The target is an Sm domain-containing protein from Euryarchaeota.

Target sequence: MVSSIVLPIKKVNSLVDSKISVEIKDEGRRFEGRLVAVDEYLNLHLEEAIEVSETARRNLGTVVIRGNNILSISPIN

Starting minibinder: DYVVIPENMSAREMFELLMENPGKIFVIPGRINKTITEEEKEELRREYGGLPEAERSLSILLLILKLQ

Predicted structure:
């Protein structure tokens, strides 16, 4: 059995109200936004979200990212 | 690759949209000003409880509705 390694839920809860960077498993796509809420499945509610690619930054606004799609979560200064 | 949740969608419709799109990122186009009762949650659990994505989709729905 292979499981994804992500931050513990406790650590992620400490990031609520902070800007974070989220990398998802789908082609390494990355999102930046303010974490507003997280649930027990590590689903994330982001506000002011921007999708970041090599060529563009795309304003998405409010998004929800499923926990099982997450590769990494990092705080942004 | 995104699914945009329509502003006028009911809680049940949003739940079904989540169930139908298990690998998608959801964009919320603004404030969703809806609530779901405990009775409605239990109804969804009974109706869809045999499906593997039901609890995860309900959790996402609550996350969306809770932070309006």
């Amino acid at each position: 059995m292979v499981s994804s390694i992500v931050l513990p839920i406790k650590k992620v809860n400490s990031l609520v109200d902070s800007k974070i960077s989220v990398e998802i498993k789908d082609e390494g796509r990355r999102f930046e936004g303010r974490l507003v809420a997280v649930d027990e499945y590590l689903n994330l509610h982001l506000e002011e979200a921007i999708e970041v690619s090599e060529t563009a930054r795309r304003n998405l606004g409010t998004v929800v990212i499923r926990g099982n799609n997450i590769l990494s979560i990092s705080p942004i200064n | 690759d995104y699914v945009v949740i329509p502003e006028n969608m009911s809680a049940r419709e949003m739940f079904e949209l989540l169930m139908e799109n298990p690998g998608k990122i959801f964009v919320i186009p603004g404030r969703i000003n809806k609530t779901i009762t405990e009775e409605e949650k239990e109804e969804l659990r009974r109706e869809y409880g045999g499906l593997p994505e039901a609890e995860r989709s309900l959790s996402i729905l609550l996350l969306i509705l809770k932070l309006q």

All structures and binding outcomes here are computed predictions, with no measurements behind them.

## Variant 1

The interaction made by the Leu18Trp, Phe26Asn, Ile60Thr variant was predicted to lose a great deal of strength against the starting design. No reliable complex emerged. Binder Leu18 had made a backbone hydrogen bond to target Arg66, Phe26 had paired with the backbone of target Val64 and leaned on Arg66, and Ile60 had rested on target Asn43 and Arg66. Making two nonpolar side chains polar while enlarging a third may have disrupted this cluster.

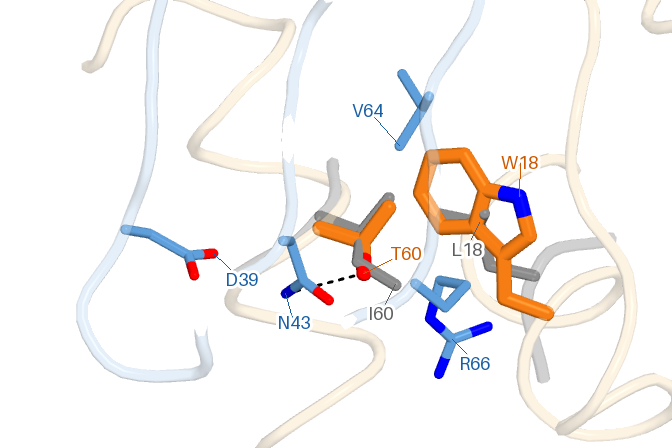
Ile60Thr and Leu18Trp near target Asn43, Val64 and Arg66, with old side chains gray, new ones orange and target residues blue. These views use one predicted model apiece and draw its polar contacts as dashes; the text follows the consensus of the predictions, so the two can differ.

## Variant 2

Seemingly, the Phe26Leu variant's predicted affinity was higher than that of the starting design. Leucine, on the binder's second strand, kept the backbone pairing with target Val64 and packed against that valine instead of Arg66. The preceding binder loop traded a backbone hydrogen bond from Pro22 to target Arg66 for bonds from Gly23 to target Asn69 and Lys24 to Arg66. The smaller side chain probably fitted the strand pairing better. This became the running best.

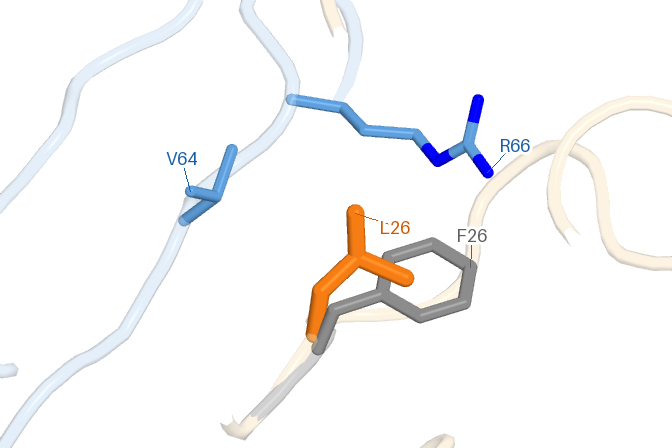
Phe26Leu beside target Val64 and Arg66.

## Variant 3

Modelling placed Asp1Gly, Ala11Ile, Leu63Met above the running best. In the binder's third helix, Met63 retained leucine's contacts with target Val38, Asn43 and His45 and exchanged Ala37 for Asp39 and Val64. Gly1 gave up a salt bridge to target Arg29 but also removed a like-charge approach to target Asp26, while position 11 stayed off the interface. Flexible methionine may suit this partly polar surface, though its contribution was not isolated. All three mutations were carried forward.

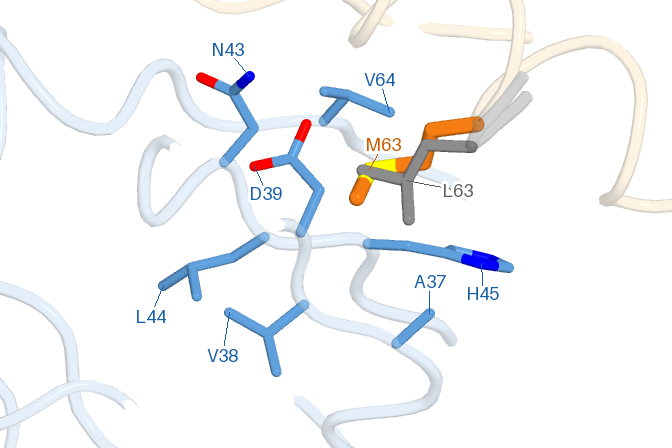
Leu63Met among target Val38, Asp39, Asn43, His45 and Val64.

## Variant 4

Variant Ile28Ser behaved, in prediction, as a binder about equivalent to the running best. Serine lost isoleucine's packing on target Thr62 and Val64 but preserved the backbone hydrogen bonding to Thr62. The main chain therefore seemed to matter more than the side chain here. Ile28 stayed.

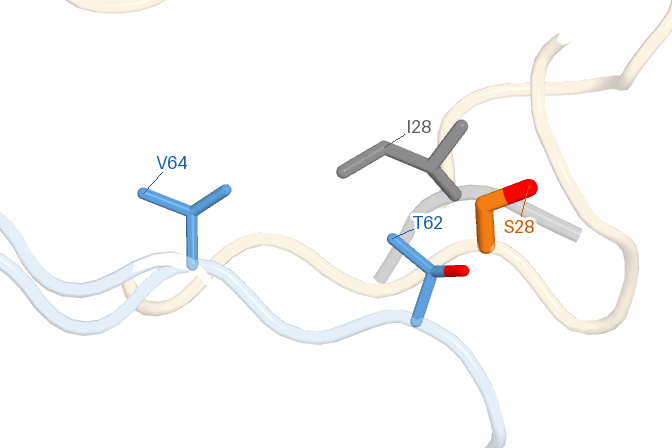
Ile28Ser next to target Thr62 and Val64.

## Variant 5

The modelled interaction of the Pro6Thr, Gly23Asp, Glu38Arg, Arg56Asp variant gained strength over the running best. Binder Arg56 had only packed on target Tyr41; aspartate kept that contact and added a hydrogen bond to target Asn43 and a salt bridge to target Arg66. Binder Asp23 retained glycine's backbone bond to target Asn69, and positions 6 and 38 made no lasting contact. Placing a negative charge by Arg66 was the likeliest benefit, though it was not tested alone. All four mutations entered the running best.

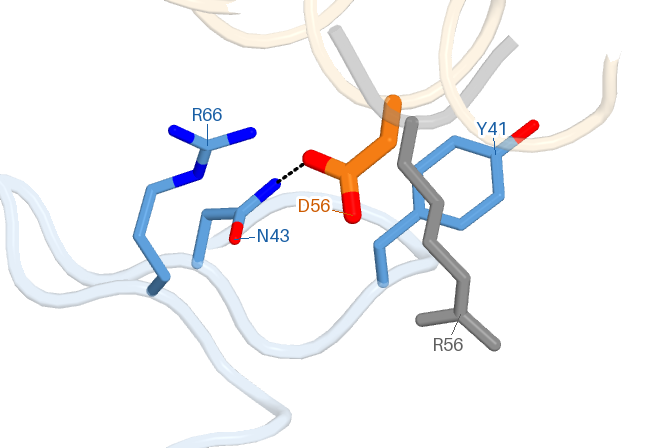
Arg56Asp with target Tyr41, Asn43 and Arg66.

## Variant 6

The Lys24Tyr variant's expected affinity was far lower than that of the running best, and no dependable binding pose was found. Binder Lys24 had only grazed target Arg66 and Asn69, so its contacts do not explain the drop. An aromatic ring may have distorted the loop leading into the paired strand.

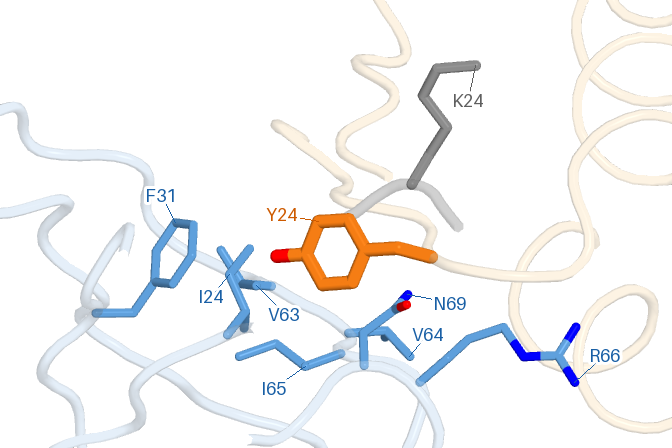
Lys24Tyr near target Ile65, Arg66 and Asn69.

## Variant 7

Prediction put Tyr2Asn, Glu55Lys, Ile60Phe far below the running best. Binder Tyr2 had hydrogen-bonded to target Glu51 and packed on target Leu60; asparagine replaced both with a hydrogen bond to target Arg29. Position 55 still only brushed target Tyr41. Binder Phe60 added target Ile65 to isoleucine's partners, Asn43, Val64 and Arg66, while binder Asn21 lost its backbone bond to Arg66. Crowding by Phe60 and the loss of the tyrosine were both plausible causes.

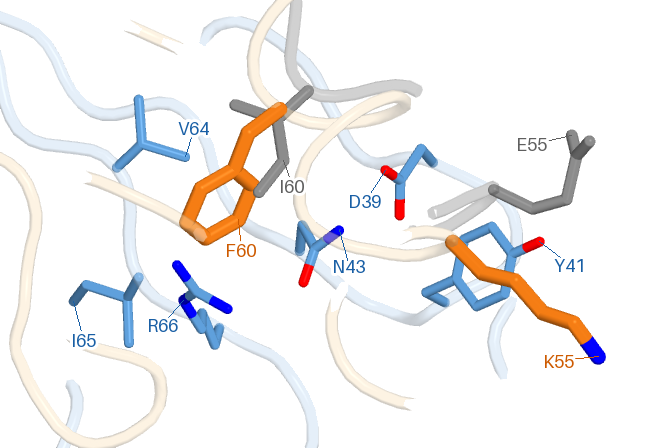
Ile60Phe and Glu55Lys facing target Tyr41, Asn43, Ile65 and Arg66.

## Variant 8

Variant Asn33Asp was modelled as a binder roughly equal to the running best. Neither side chain at this binder loop position engaged the target, so the added charge probably went unfelt. It was not adopted.

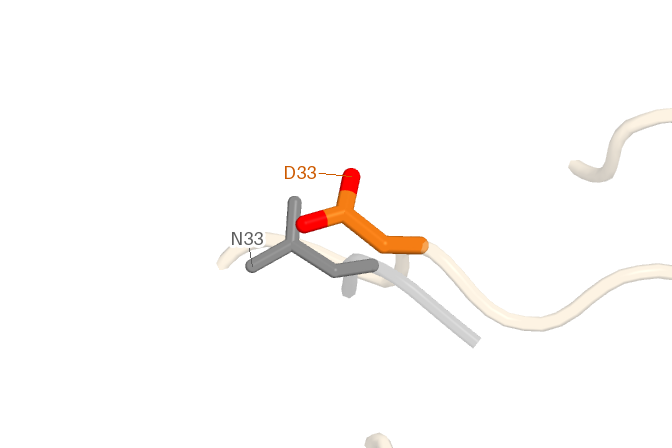
Asn33Asp, with no target residue close enough to be drawn.

## Variant 9

The interaction of the Gly1Glu, Pro22Asn, Glu55Gln variant was predicted to keep about the strength of the running best. Binder Glu1 formed a salt bridge with target Arg29 but approached the like-charged Glu51, and binder Gln55 gained a hydrogen bond to target Tyr41. Meanwhile, binder positions 21 and 22 lost their backbone bonds to target Arg66 and Asn69, respectively. Gains and losses may have cancelled, and none of the mutations was kept.

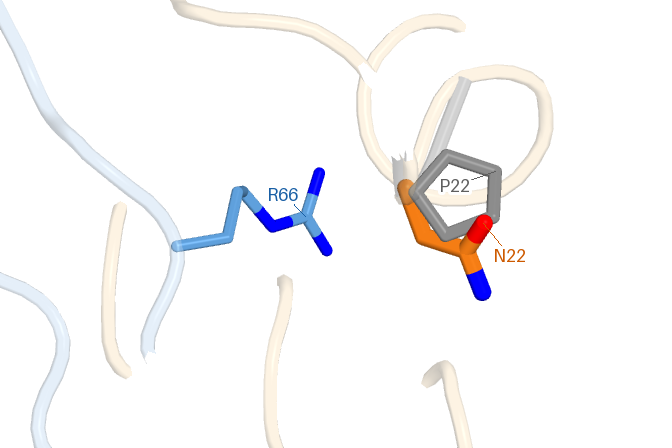
Pro22Asn near target Arg66.

## Variant 10

For Thr35Glu, Asp56Arg, Met63Arg, computed affinity was much lower than for the running best. Restoring binder Arg56 removed the bonds to target Asn43 and Arg66. Binder Arg63 touched only target Ala37, abandoning methionine's packing on Val38, Asn43 and His45, while position 35 remained clear of the target. Two anchors on the third helix had weakened together, so their separate costs were unknown.

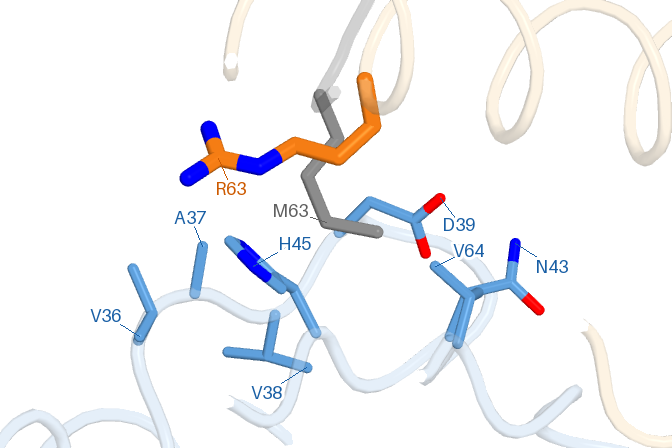
Met63Arg by target Ala37, Val38, Asn43 and His45.

## Variant 11

Modelling ranked Tyr2Lys, Asn21Gln, Ile28Leu, Met63Ser below the running best. Binder Ser63 lost all of methionine's steady contacts, presumably being too short, and Gln21 lost the backbone bond to target Arg66. Binder Lys2 kept the packing on target Leu60 and formed a salt bridge with Glu51, but lay near the positive Arg29. Binder Leu28 preserved the pairing with target Thr62 and also reached Val63. The new contacts apparently could not offset the losses.

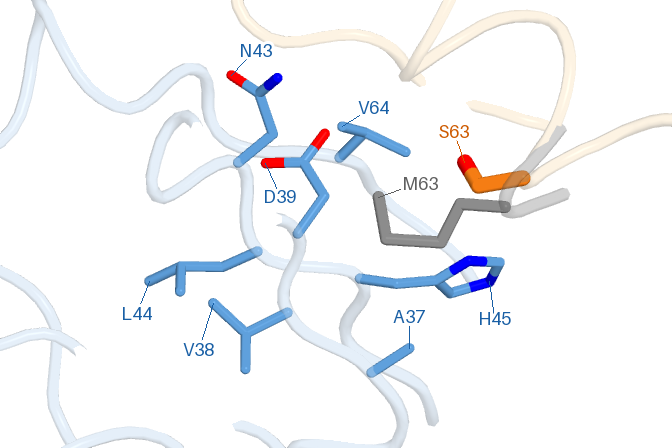
Met63Ser opposite target Ala37, Val38, Asn43 and His45.

## Variant 12

Variant Ser59Tyr behaved as a compromised binder in the prediction. Tyrosine still packed on target Tyr41 but lost serine's hydrogen bond to target Asp39. Nearby, binder Asp56 lost hold of target Tyr41 and Asn43, and binder Ile60 of target Val64. This single mutation suggested that a small hydroxyl side chain lets the helix sit close, whereas a large ring displaces it.

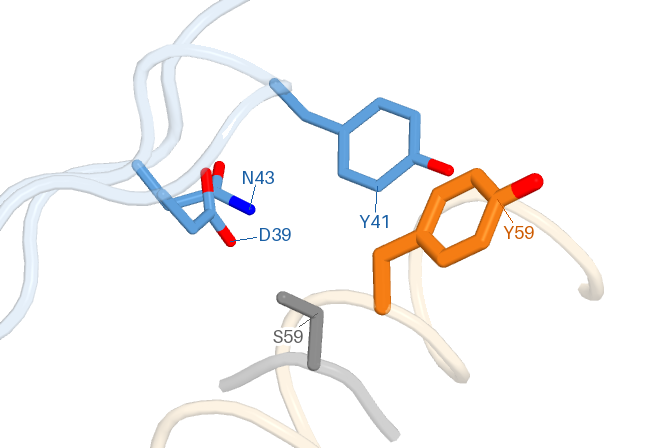
Ser59Tyr with target Asp39, Tyr41 and Asn43.

## Variant 13

The predicted interaction of the Gly1Pro, Lys41Met, Asp56Asn, Leu62Ala variant lost much of the running best's strength, and its pose was uncertain. Binder Asn56 lacked the charge for a salt bridge with target Arg66, but designs with arginine there had still docked, so that seemed an incomplete explanation. Binder Gly1 had scarcely met the target, and Lys41 and Leu62 had no steady contacts; changing the latter two might have disturbed the binder's own fold.

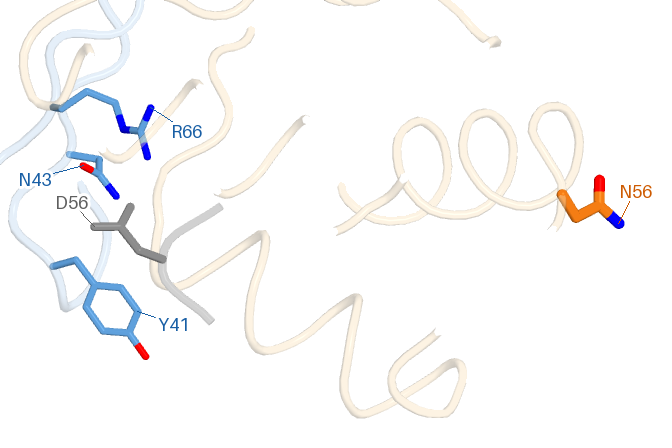
Asp56Asn, laid onto the earlier design's pose, near target Tyr41, Asn43 and Arg66.

## Variant 14

Seemingly, the modelled affinity of Asn21Thr, Glu55Leu, Ser59Gln, Ile60Phe was far below that of the running best. Binder Thr21 kept the backbone bond to target Arg66, and Leu55 lost a marginal contact with target Tyr41. Binder Gln59 dropped the hydrogen bond to target Asp39, Phe60 again reached target Ile65, and the unmutated Asp56 lost its packing, hydrogen bond and salt bridge. Extra bulk at 59 and 60 probably pushed that end of the helix out of place.

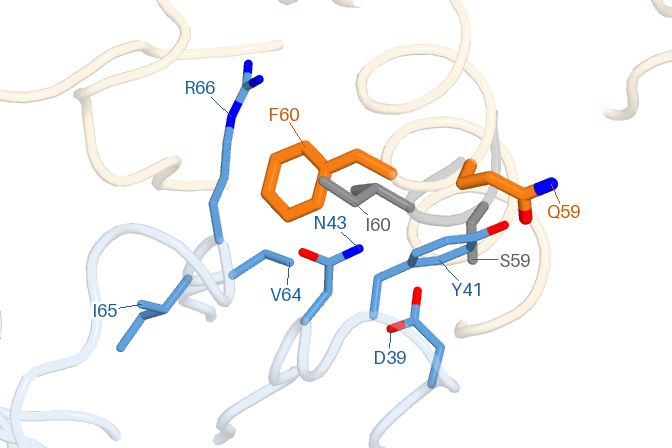
Ile60Phe and Ser59Gln against target Asp39, Tyr41, Ile65 and Arg66.

## Variant 15

Asn21Phe, Asp23Tyr, Leu26Pro was computed to fall far below the running best. Binder Phe21 retained the backbone bond to target Arg66, but Tyr23 lost the one to target Asn69. Binder Pro26 still packed on and hydrogen-bonded to target Val64, so the contacts explain little of the drop. Proline has no backbone NH, however, and may have strained the strand.

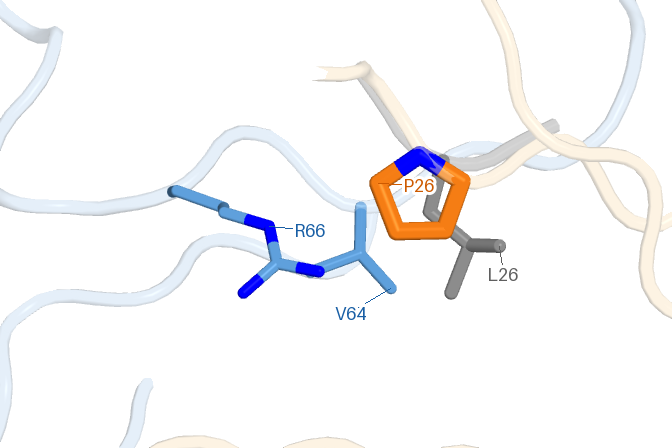
Leu26Pro beside target Val64 and Arg66.

## Variant 16

Variant Asp23Lys, Ile25Thr, Leu26Phe, Ile60Lys was predicted to be a severely compromised binder, with no trustworthy pose. Binder Ile25 had packed on target Ile24, Phe31 and Ile65, a hydrophobic patch that threonine would probably cover less well. Lysines at binder positions 23 and 60 put positive charge by the former partners Asn69 and Arg66, and Phe26 undid an earlier gain. No single cause could be separated.

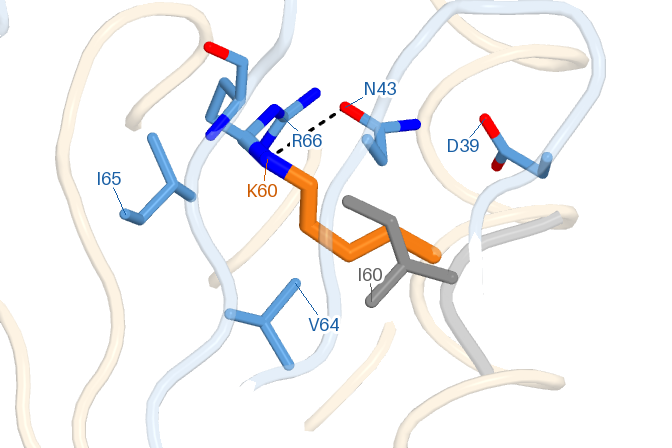
Ile60Lys near target Asn43, Val64 and Arg66.

## Variant 17

The interaction made by the Glu20Arg variant was expected to stay about as strong as that of the running best. Neither residue, on the binder's first helix, made steady target contact, which probably made the charge reversal harmless. Glu20 stayed.

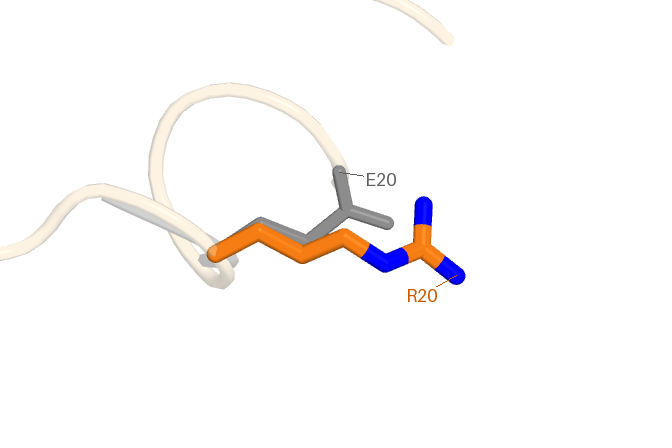
Glu20Arg, with no target residue near enough to be shown.

## The best design

Variant 5 was the best overall, with a confidently modelled interface and far better predicted binding than the start. It carried Asp1Gly, Pro6Thr, Ala11Ile, Gly23Asp, Phe26Leu, Glu38Arg, Arg56Asp and Leu63Met.

Final sequence: GYVVITENMSIREMFELLMENPDKILVIPGRINKTITREEKEELRREYGGLPEAEDSLSILLMILKLQ

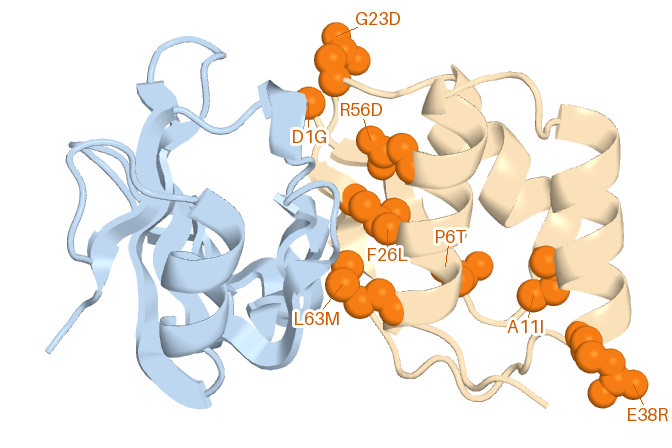
The final complex, with the target pale blue, the binder pale orange and side chains that differ from the start as orange spheres.

## What this target wants

The predictions favored a binder strand paired through positions 26 and 28 with target Val64 and Thr62. Leucine outperformed phenylalanine at 26, whereas 28 tolerated serine. Binder Ile25 covered the hydrophobic patch around target Phe31, Tyr2 engaged target Glu51 and Leu60, and the backbone at 18 and 21 to 23 held target Arg66 and Asn69.

On the binder's third helix, the favored set was an acidic residue at 56 for target Arg66 and Asn43, a small hydroxyl at 59 for target Asp39, a medium aliphatic side chain at 60, and a flexible nonpolar one at 63 for target Ala37, Val38 and His45. The preferences at 56, 60 and 63 came only from combined mutations.

The clearest things to avoid were tyrosines at binder positions 24 and 59, each predicted to weaken binding on its own. Proline at 26, aromatic or polar residues at 60, and serine or arginine at 63 appeared only in poorer combinations. Changing the charge at the noncontacting positions 20 and 33 made little predicted difference.